User: My target is a bacterial methylated-DNA--protein-cysteine methyltransferase: MIEWSEMDSPLGVLYLAQSGAGLCRLTFGGTEDDFRALLPSRAKSRRNPDALGDARKQLDAYFGGSQVRFRLPVDLGEMTCFQQRVLRRASAIPAGELRSYGELARDVGSPRASRAVGQALGRNPVPIVVPCHRVVGSDGKLTGYSGARGIESKRWLLRFEGAPLGEAPHG

My starting minibinder is: MSEFFDFTNEELFEAILDRYLRLIDLLIKARKKGKDSKTLSKLRRLVRFYFKLIVAYLRELRRRRRR

Co-folded model of the target and the binder:
């Protein structure tokens, strides 16, 4: 059973889904139909705002400036082991800080895999909560983002978090 | 119709959004400096106020697009 709900945000309507193991999908900038099309077709789904209450509360606090770290279970079970390692390492990046793709590649034991790291981050099913936007090019350039409106959403989130835009991340 | 609910003024919305982001930045800096709880609470209330304005604008924009 997948349970889902929506909430308003400065990025438009957020749609959230959770499985028994945790948050499994978050979208913004699209429609409810776009969001529901991303849910597993073989799983039954149901709108249930109360089930998503903790996630919605933490996201509301995040956009209200009071929440700096999410404490939510995240279900990455449909991703490969490599992709999960990348996303879990990205989850350790604090708000206001940046890391490079190469840094993450080294951290997950595959120092030559920066392109594959970028691809794993692009597959992130739960943006914002898993902070793939905090990963940038070694020169500080924003090269891509899976969220709605692409690089503009990534730039917005980084500005919102107080990150040093246009500066090279830690080495 | 209602001139008070006309959120088509992009300049006004951009100003509200810019004020919200600047208040967030002030809140981040105040927390880093260890400012007292009264200062932090005031900044959070202001952030929340502008957050609600942004949401109201986006809801109205969606409502008008359905017409």
């Amino acid at each position: 059973m997948i349970e889902w709900s929506e909430m308003d945000s400065p990025l438009g309507v957020l749609y959230l889904a959770q499985s028994g193991a945790g948050l499994c999908r978050l979208t913004f900038g699209g429609t409810e139909d776009d969001f529901r099309a991303l849910l597993p077709s073989r799983a039954k789904s149901r709108r249930n705002p109360d089930a998503l209450g903790d996630a919605r509360k933490q996201l509301d606090a995040y956009f209200g400036g009071s929440q700096v770290r999410f404490r939510l279970p995240v279900d990455l079970g449909e991703m490969t082991c490599f992709q999960q390692r990348v996303l879990r390492r990205a989850s350790a990046i604090p708000a206001g800080e940046l890391r490079s793709y190469g840094e993450l590649a080294r951290d997950v034991g595959s120092p030559r895999a920066s392109r594959a790291v970028g691809q794993a981050l692009g597959r992130n099913p739960v943006p914002i909560v898993v902070p793939c936007h905090r990963v940038v090019g070694s020169d500080g350039k924003l090269t891509g983002y899976s969220g709605a409106r692409g690089i503009e959403s990534k730039r917005w989130l980084l500005r919102f978090e107080g990150a040093p835009l246009g500066e090279a991340p830690h080495g | 119709m209602s001139e008070f609910f006309d959120f088509t003024n992009e300049e006004l919305f951009e100003a509200i959004l810019d004020r919200y982001l600047r208040l967030i930045d002030l809140l981040i800096k105040a927390r880093k400096k260890g400012k007292d709880s009264k200062t932090l609470s005031k900044l959070r209330r202001l952030v929340r106020f502008y957050f609600k304005l942004i949401v109201a604008y986006l809801r109205e924009l969606r409502r008008r697009r359905r017409r």

How does it sit?

Reply: Two helices lie against the target. The first covers target Trp156, Arg159 and Phe160, the second runs past Asp8 and Asp60, and both reach Pro10 and the stretch from Phe63 to Gly65. All structures and outcomes here are computed predictions, plausible but unmeasured. Each variant is compared with the baseline, the best design so far.

User: Binder Tyr20 packs against target Pro10, Trp156 and Phe160 and hydrogen-bonds to Phe63's backbone; binder Ile54 also touches Pro10. Does changing tyrosine 20 to valine and isoleucine 54 to valine weaken binding?

Reply: Yes, greatly, by prediction, and no reliable pose emerges. Both side chains shrink, probably leaving a gap around Pro10.

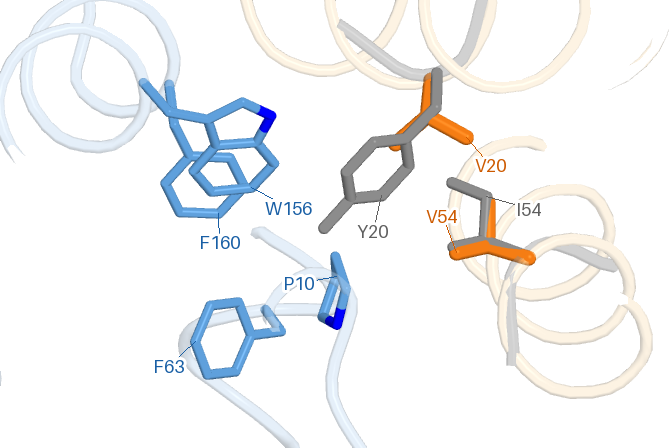
Tyrosine 20 to valine and isoleucine 54 to valine, overlaid on the baseline pose near target Pro10 and Phe160, with old side chains gray, new ones orange and target residues blue. Throughout, dashed lines are the polar contacts of just the one model drawn; the text counts only contacts that most of the models share.

User: Binder Asp18 grazes target Arg159, and binder Phe51 rests on Ser9, Pro10 and Phe63. Would aspartate 18 to glutamate with phenylalanine 51 to tyrosine be better?

Reply: Probably, yes; this becomes the baseline. The longer Glu18 forms a salt bridge with target Arg159. Tyr51 trades target Ser9 for Asp60 and Gly64, hydrogen-bonding to Asp60. Either substitution could explain the gain.

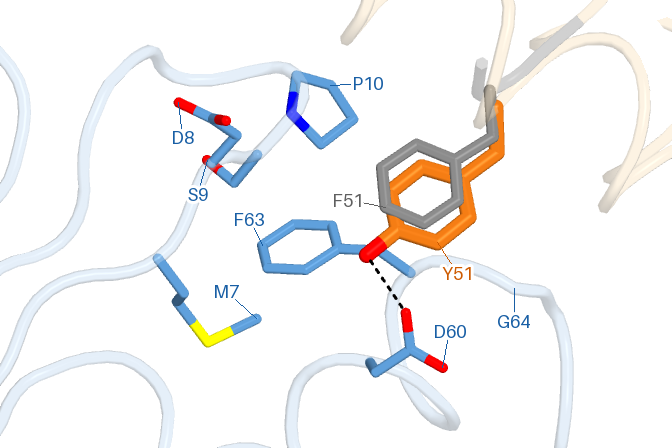
Phenylalanine 51 to tyrosine, near target Pro10, Asp60 and Phe63.

User: Binder Leu17 has no lasting contact. Would leucine 17 to arginine, with tyrosine 20 to histidine, be a step backward?

Reply: Yes, predicted binding worsens sharply. Arg17 reaches target Trp156 and Pro10's backbone. His20 keeps the hydrogen bond but loses Pro10 and Trp156, suggesting the smaller ring fits poorly in this pose.

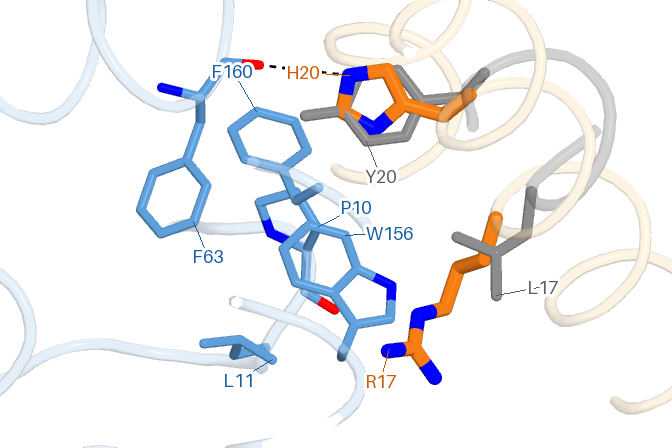
Tyrosine 20 to histidine and leucine 17 to arginine, near target Pro10 and Trp156.

User: I'm planning tyrosine 20 to histidine with arginine 44 to phenylalanine. Binder Arg44 only brushes target Gly64 and Ser66. What happens?

Reply: Predicted binding falls steeply, with no trustworthy pose. Arg44 has little contact to lose, which casts suspicion on histidine without isolating it.

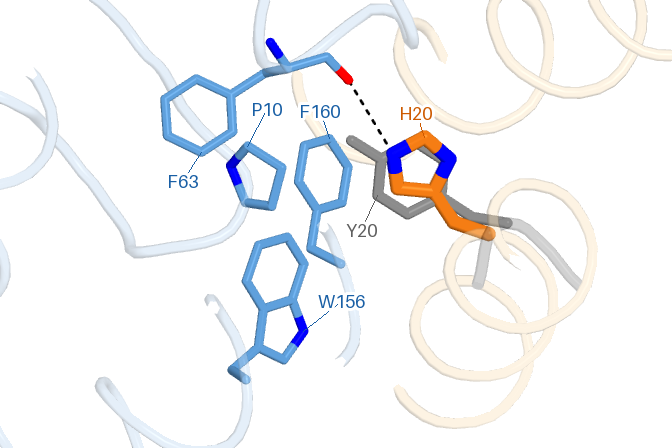
Tyrosine 20 to histidine, near target Phe63 and Phe160.

User: Do glutamate 18 to lysine and tyrosine 20 to phenylalanine, at the positions bonding to target Arg159 and Phe63, make the binder less effective?

Reply: Yes, it is predicted to be less effective. Lys18 loses the salt bridge. Phe20 keeps target Trp156 and Phe160 but leaves Pro10 and has no hydroxyl for Phe63's backbone. Both polar losses may matter.

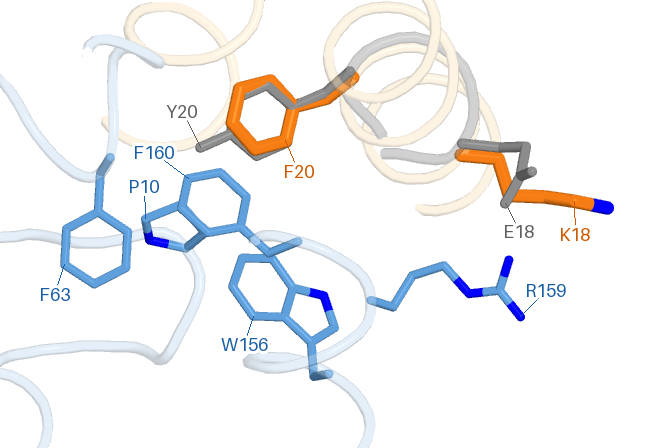
Tyrosine 20 to phenylalanine and glutamate 18 to lysine, near target Phe63 and Arg159.

User: Binder Arg48 and Tyr51 both engage target Asp60 and Gly64. Would arginine 48 to glutamate and tyrosine 51 to proline help?

Reply: Probably not; it looks far worse, and the pose is uncertain. Glutamate would likely repel Asp60, while proline removes the ring and may kink the helix.

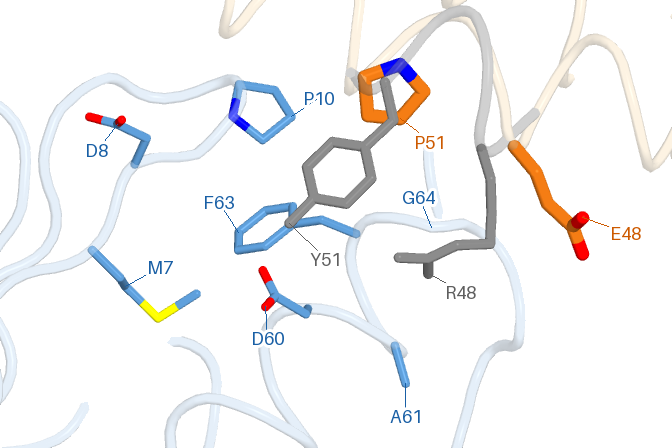
Tyrosine 51 to proline and arginine 48 to glutamate, near target Asp60 and Gly64.

User: Binder Arg31 hydrogen-bonds to target Gly65's backbone. Would arginine 31 to isoleucine plus tyrosine 20 to histidine be a setback?

Reply: Yes, a large predicted one, with no dependable placement. Isoleucine's side chain cannot make that bond, which may compound the smaller ring at 20.

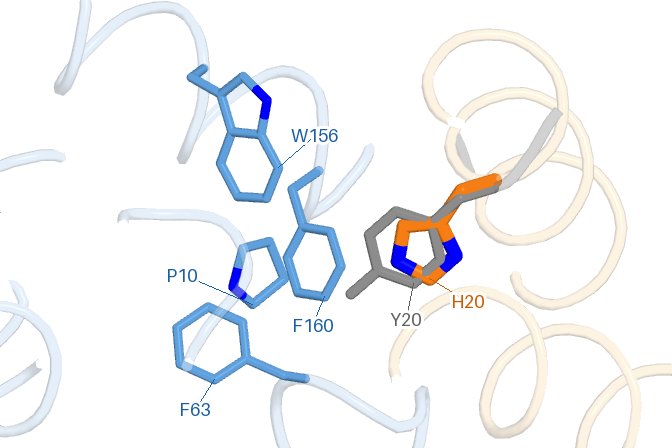
Tyrosine 20 to histidine, overlaid on the baseline pose near target Pro10 and Phe63.

User: Binder Arg62 pairs with target Asp8 and touches Val13. What happens with arginine 62 to tryptophan and tyrosine 20 to valine?

Reply: Expected binding drops heavily, and no convincing complex forms. Giving up both a salt bridge and a well-packed ring is the likely cause.

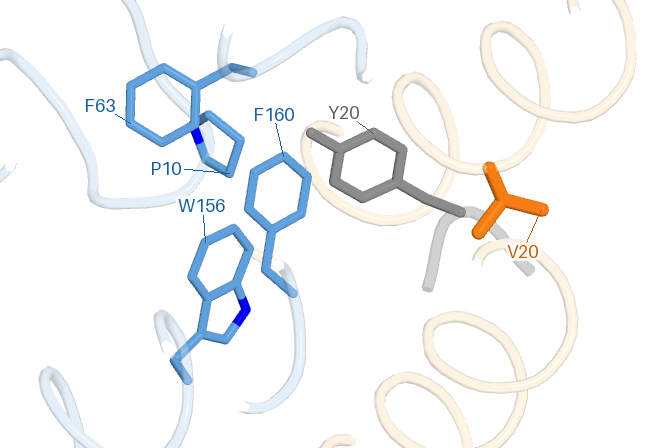
Tyrosine 20 to valine, near target Trp156 and Phe160.

User: Binder Tyr20 and Tyr51 share target Pro10 and Phe63. Do tyrosine 20 to leucine and tyrosine 51 to lysine weaken binding?

Reply: Yes, severely in the prediction, leaving the pose unresolved. Lysine could in principle pair with target Asp60, but neither newcomer offers a flat ring for Pro10.

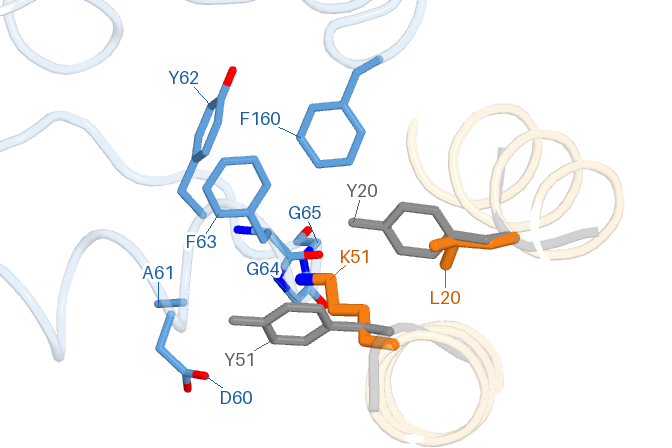
Tyrosine 51 to lysine and tyrosine 20 to leucine, overlaid on the baseline pose near target Asp60 and Phe63.

User: Binder Leu21 lies against target Trp156, Arg159 and Phe160. Would leucine 21 to tyrosine with tyrosine 51 to leucine improve things?

Reply: Probably not; it looks much worse. Tyr21 hydrogen-bonds to target Trp156 but leaves Phe160, and Leu51 keeps only Pro10 and Phe63. The new bond apparently cannot repay the lost packing.

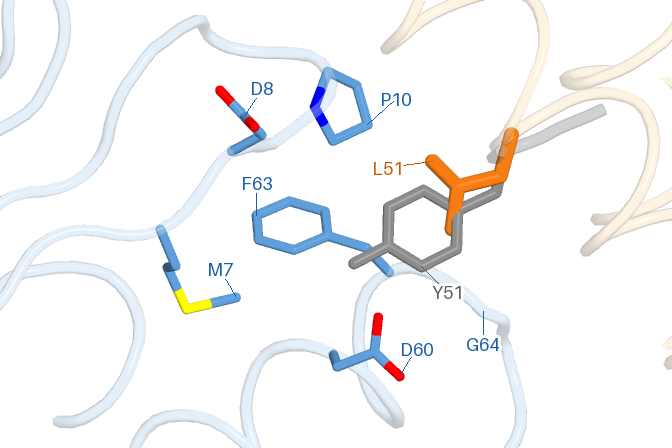
Tyrosine 51 to leucine, near target Pro10, Asp60 and Phe63.

User: Binder Glu18 pairs with target Arg159, and binder Leu27 rests on Gly65. Would glutamate 18 to arginine and leucine 27 to phenylalanine be a step backward?

Reply: Yes, predicted binding is far poorer. Arg18 loses the pairing, Phe27 scarcely reaches Gly65, and binder Arg31 loses its bond there. Like charges and an ill-fitting ring may both contribute.

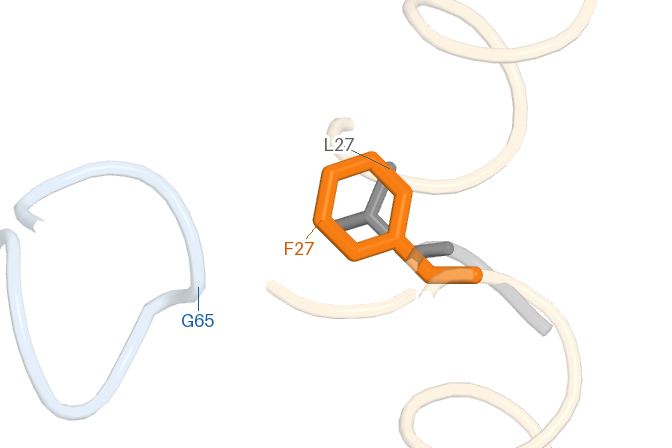
Leucine 27 to phenylalanine, near target Gly65.

User: Binder Ile24 packs against target Phe160, while binder Arg44 skims Gly64 and Ser66. What follows from isoleucine 24 to arginine and arginine 44 to serine?

Reply: Predicted binding stays put, as does the baseline. Arg24 keeps Phe160, bonds to its backbone and reaches Gly65. Ser44 barely meets Gly64, and binder Val47 and Arg48 lose it, so gains and losses may cancel.

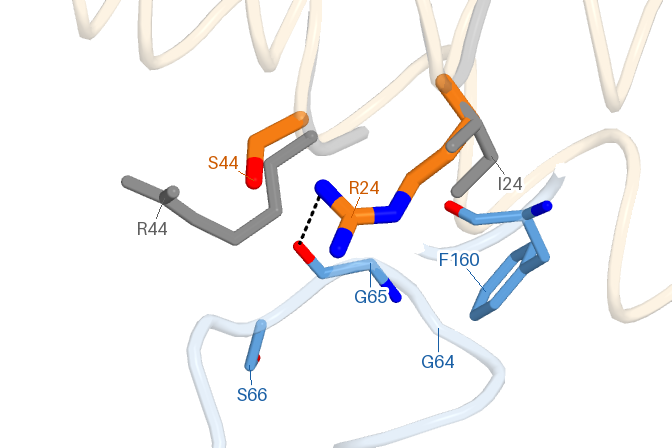
Isoleucine 24 to arginine and arginine 44 to serine, near target Gly65 and Phe160.

User: Do leucine 21 to methionine, beside target Phe160, and tyrosine 51 to phenylalanine, beside Asp60, make the binder less effective?

Reply: No, it looks about equally effective and isn't adopted. Flexible Met21 preserves leucine's contacts. Phe51 keeps target Pro10 and Phe63 without bonding to Asp60, suggesting the ring matters more than the hydroxyl.

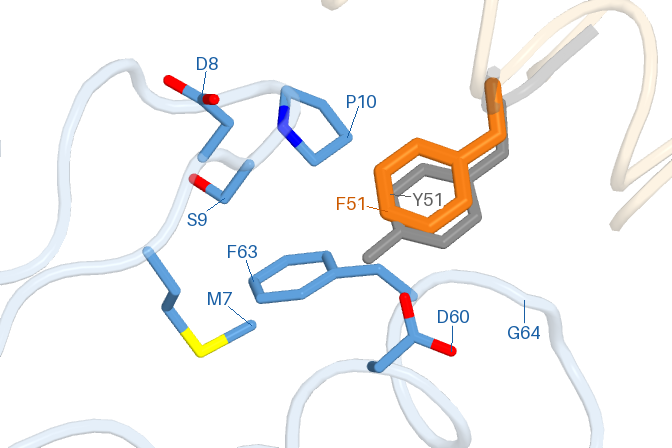
Tyrosine 51 to phenylalanine, near target Pro10, Asp60 and Phe63.

User: Binder Ile24 touches target Phe160, and binder Ile28 touches Glu161. Would isoleucine 24 to glycine and isoleucine 28 to histidine be better?

Reply: Probably, yes, and this is the new baseline. Gly24 hardly touches Phe160, and His28 keeps Glu161. Binder Asp25 gains a backbone-to-backbone hydrogen bond with Phe160, and both it and binder Lys29 reach target Gly162. Less bulk may let the helix settle closer, though neither substitution is tested alone.

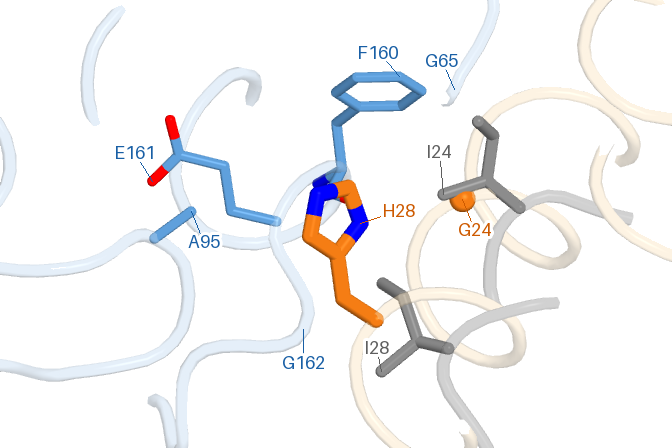
Isoleucine 28 to histidine and isoleucine 24 to glycine, near target Phe160, Glu161 and Gly162.

User: Binder Lys32 grazes target Gly96 and Glu97, and binder Arg44 now packs against Gly65 and Ser66. Would lysine 32 to methionine and arginine 44 to glutamine set us back?

Reply: No, the prediction is more like standing still, so neither is kept. Met32 settles on Gly96, while Gln44 retains Gly65 and hydrogen-bonds to Ser66. These edge positions seem tolerant.

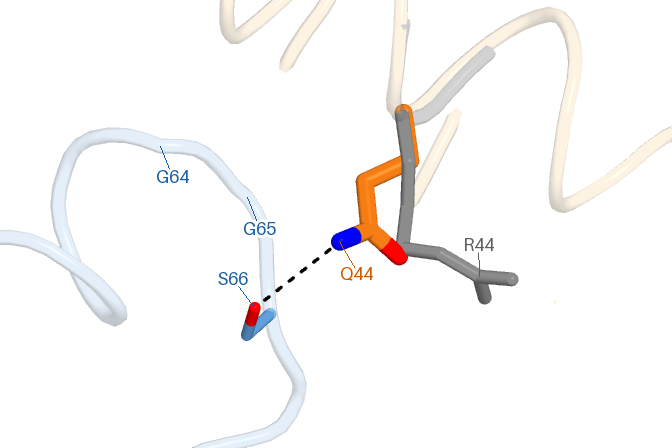
Arginine 44 to glutamine, near target Gly65 and Ser66.

User: I'm planning aspartate 25 to threonine and leucine 58 to glutamine. Binder Asp25 meets target Phe160 and Gly162, and Leu58 covers Pro10. What happens?

Reply: Modelled binding holds level, and the baseline stands. Thr25 keeps those contacts and adds a bond to target Arg159's backbone, perhaps offsetting polar Gln58's looser contact with Pro10.

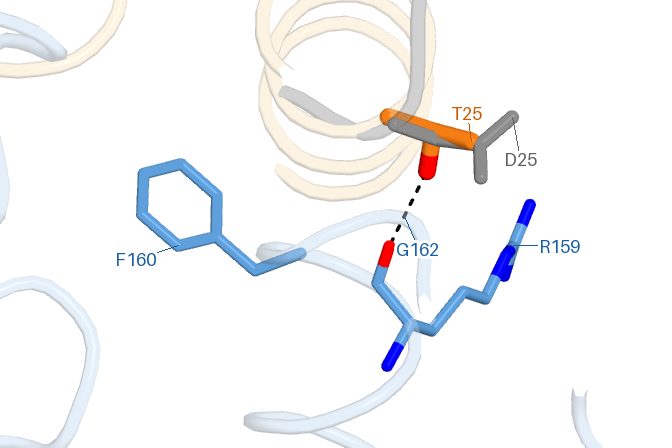
Aspartate 25 to threonine, near target Arg159, Phe160 and Gly162.

User: Binder Leu17 now joins Leu21 on target Trp156. Do leucine 17 to isoleucine and leucine 21 to tyrosine weaken binding?

Reply: Yes, predicted binding is weaker. Ile17 loses Trp156, and Tyr21 again bonds to Trp156 while leaving Phe160. This aromatic patch seems to prefer leucine's shape.

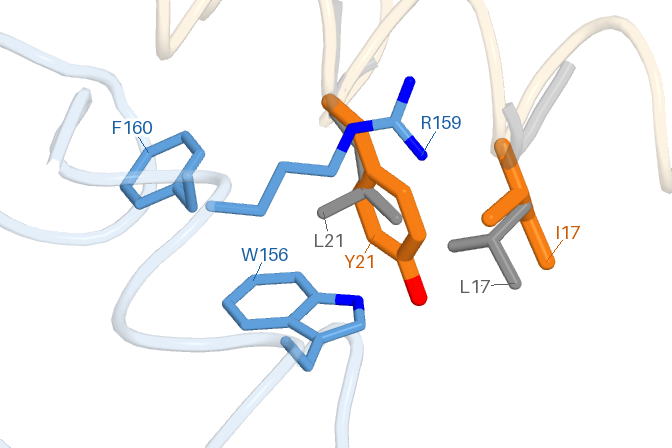
Leucine 21 to tyrosine and leucine 17 to isoleucine, near target Trp156 and Phe160.

User: Binder Lys29 touches target Gly162, and Lys32 skims Gly96 and Glu97. Would lysine 29 to arginine and lysine 32 to methionine help?

Reply: Probably not; it looks unchanged, so the baseline remains. Arg29 keeps Gly162 and Met32 rests on Gly96, peripheral contacts that seem to add little.

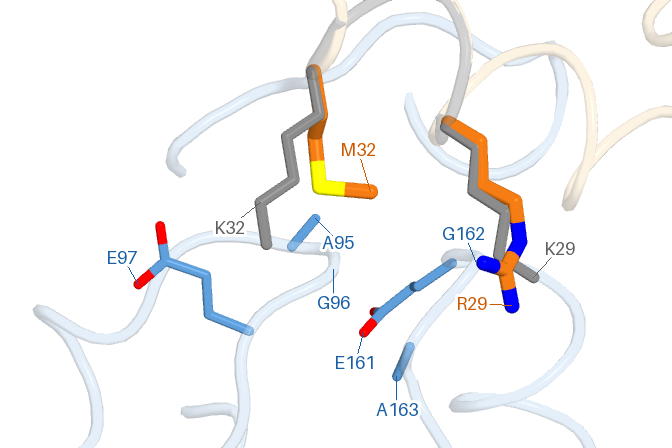
Lysine 32 to methionine and lysine 29 to arginine, near target Gly96 and Gly162.

User: Binder Tyr20 still sits among target Pro10, Phe63, Trp156 and Phe160, and binder Arg44 against Gly65 and Ser66. Would tyrosine 20 to histidine with arginine 44 to glutamine be a step backward?

Reply: No, predicted binding is about the same, and the baseline stays. Here His20 keeps all of tyrosine's contacts, and Gln44 bonds to target Gly64's backbone. Perhaps the altered helix lets a smaller ring reach, but histidine's partner substitution also differs from before.

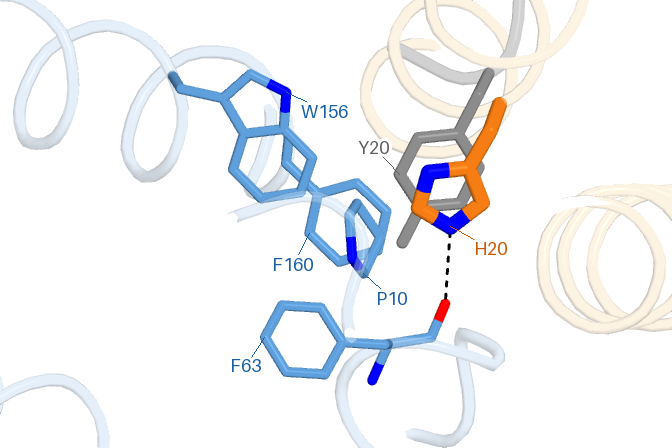
Tyrosine 20 to histidine, near target Pro10, Phe63, Trp156 and Phe160.

User: Which design comes out best?

Reply: The one carrying Glu18, Gly24, His28 and Tyr51, predicted to bind better than the start, with a confidently modelled interface: MSEFFDFTNEELFEAILERYLRLGDLLHKARKKGKDSKTLSKLRRLVRFYYKLIVAYLRELRRRRRR

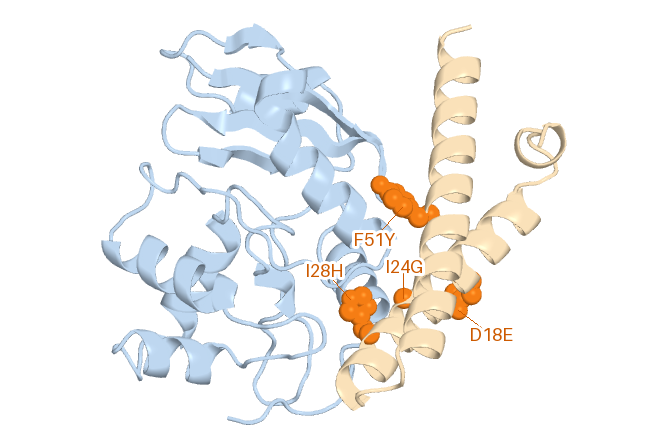
The final complex, target pale blue and binder pale orange, with side chains that differ from the start as orange spheres.

User: What does this target want from a binder?

Reply: The predictions favor aromatic rings at binder positions 20 and 51, around target Pro10 and Phe63. At 20, tyrosine is safest, packing while bonding to the backbone; histidine holds up only in the variant that also carries Gly24, His28 and Gln44. At 51, tyrosine or phenylalanine serves.

Against target Trp156 and Phe160, they favor leucine at binder 17 and leucine or methionine at 21. Gly24 with His28 appears to bring the helix against the target's Phe160 to Gly162 stretch.

Around this core, they favor binder Glu18 facing target Arg159, binder Arg48 and Arg62 facing Asp60 and Asp8, and binder Leu27 and Arg31 at Gly65. Binder positions 29, 32 and 44 look more forgiving.

Judging from paired substitutions, the things to avoid are nonaromatic residues at 20 or 51, tyrosine at 21, and charge reversals at 18 or 48.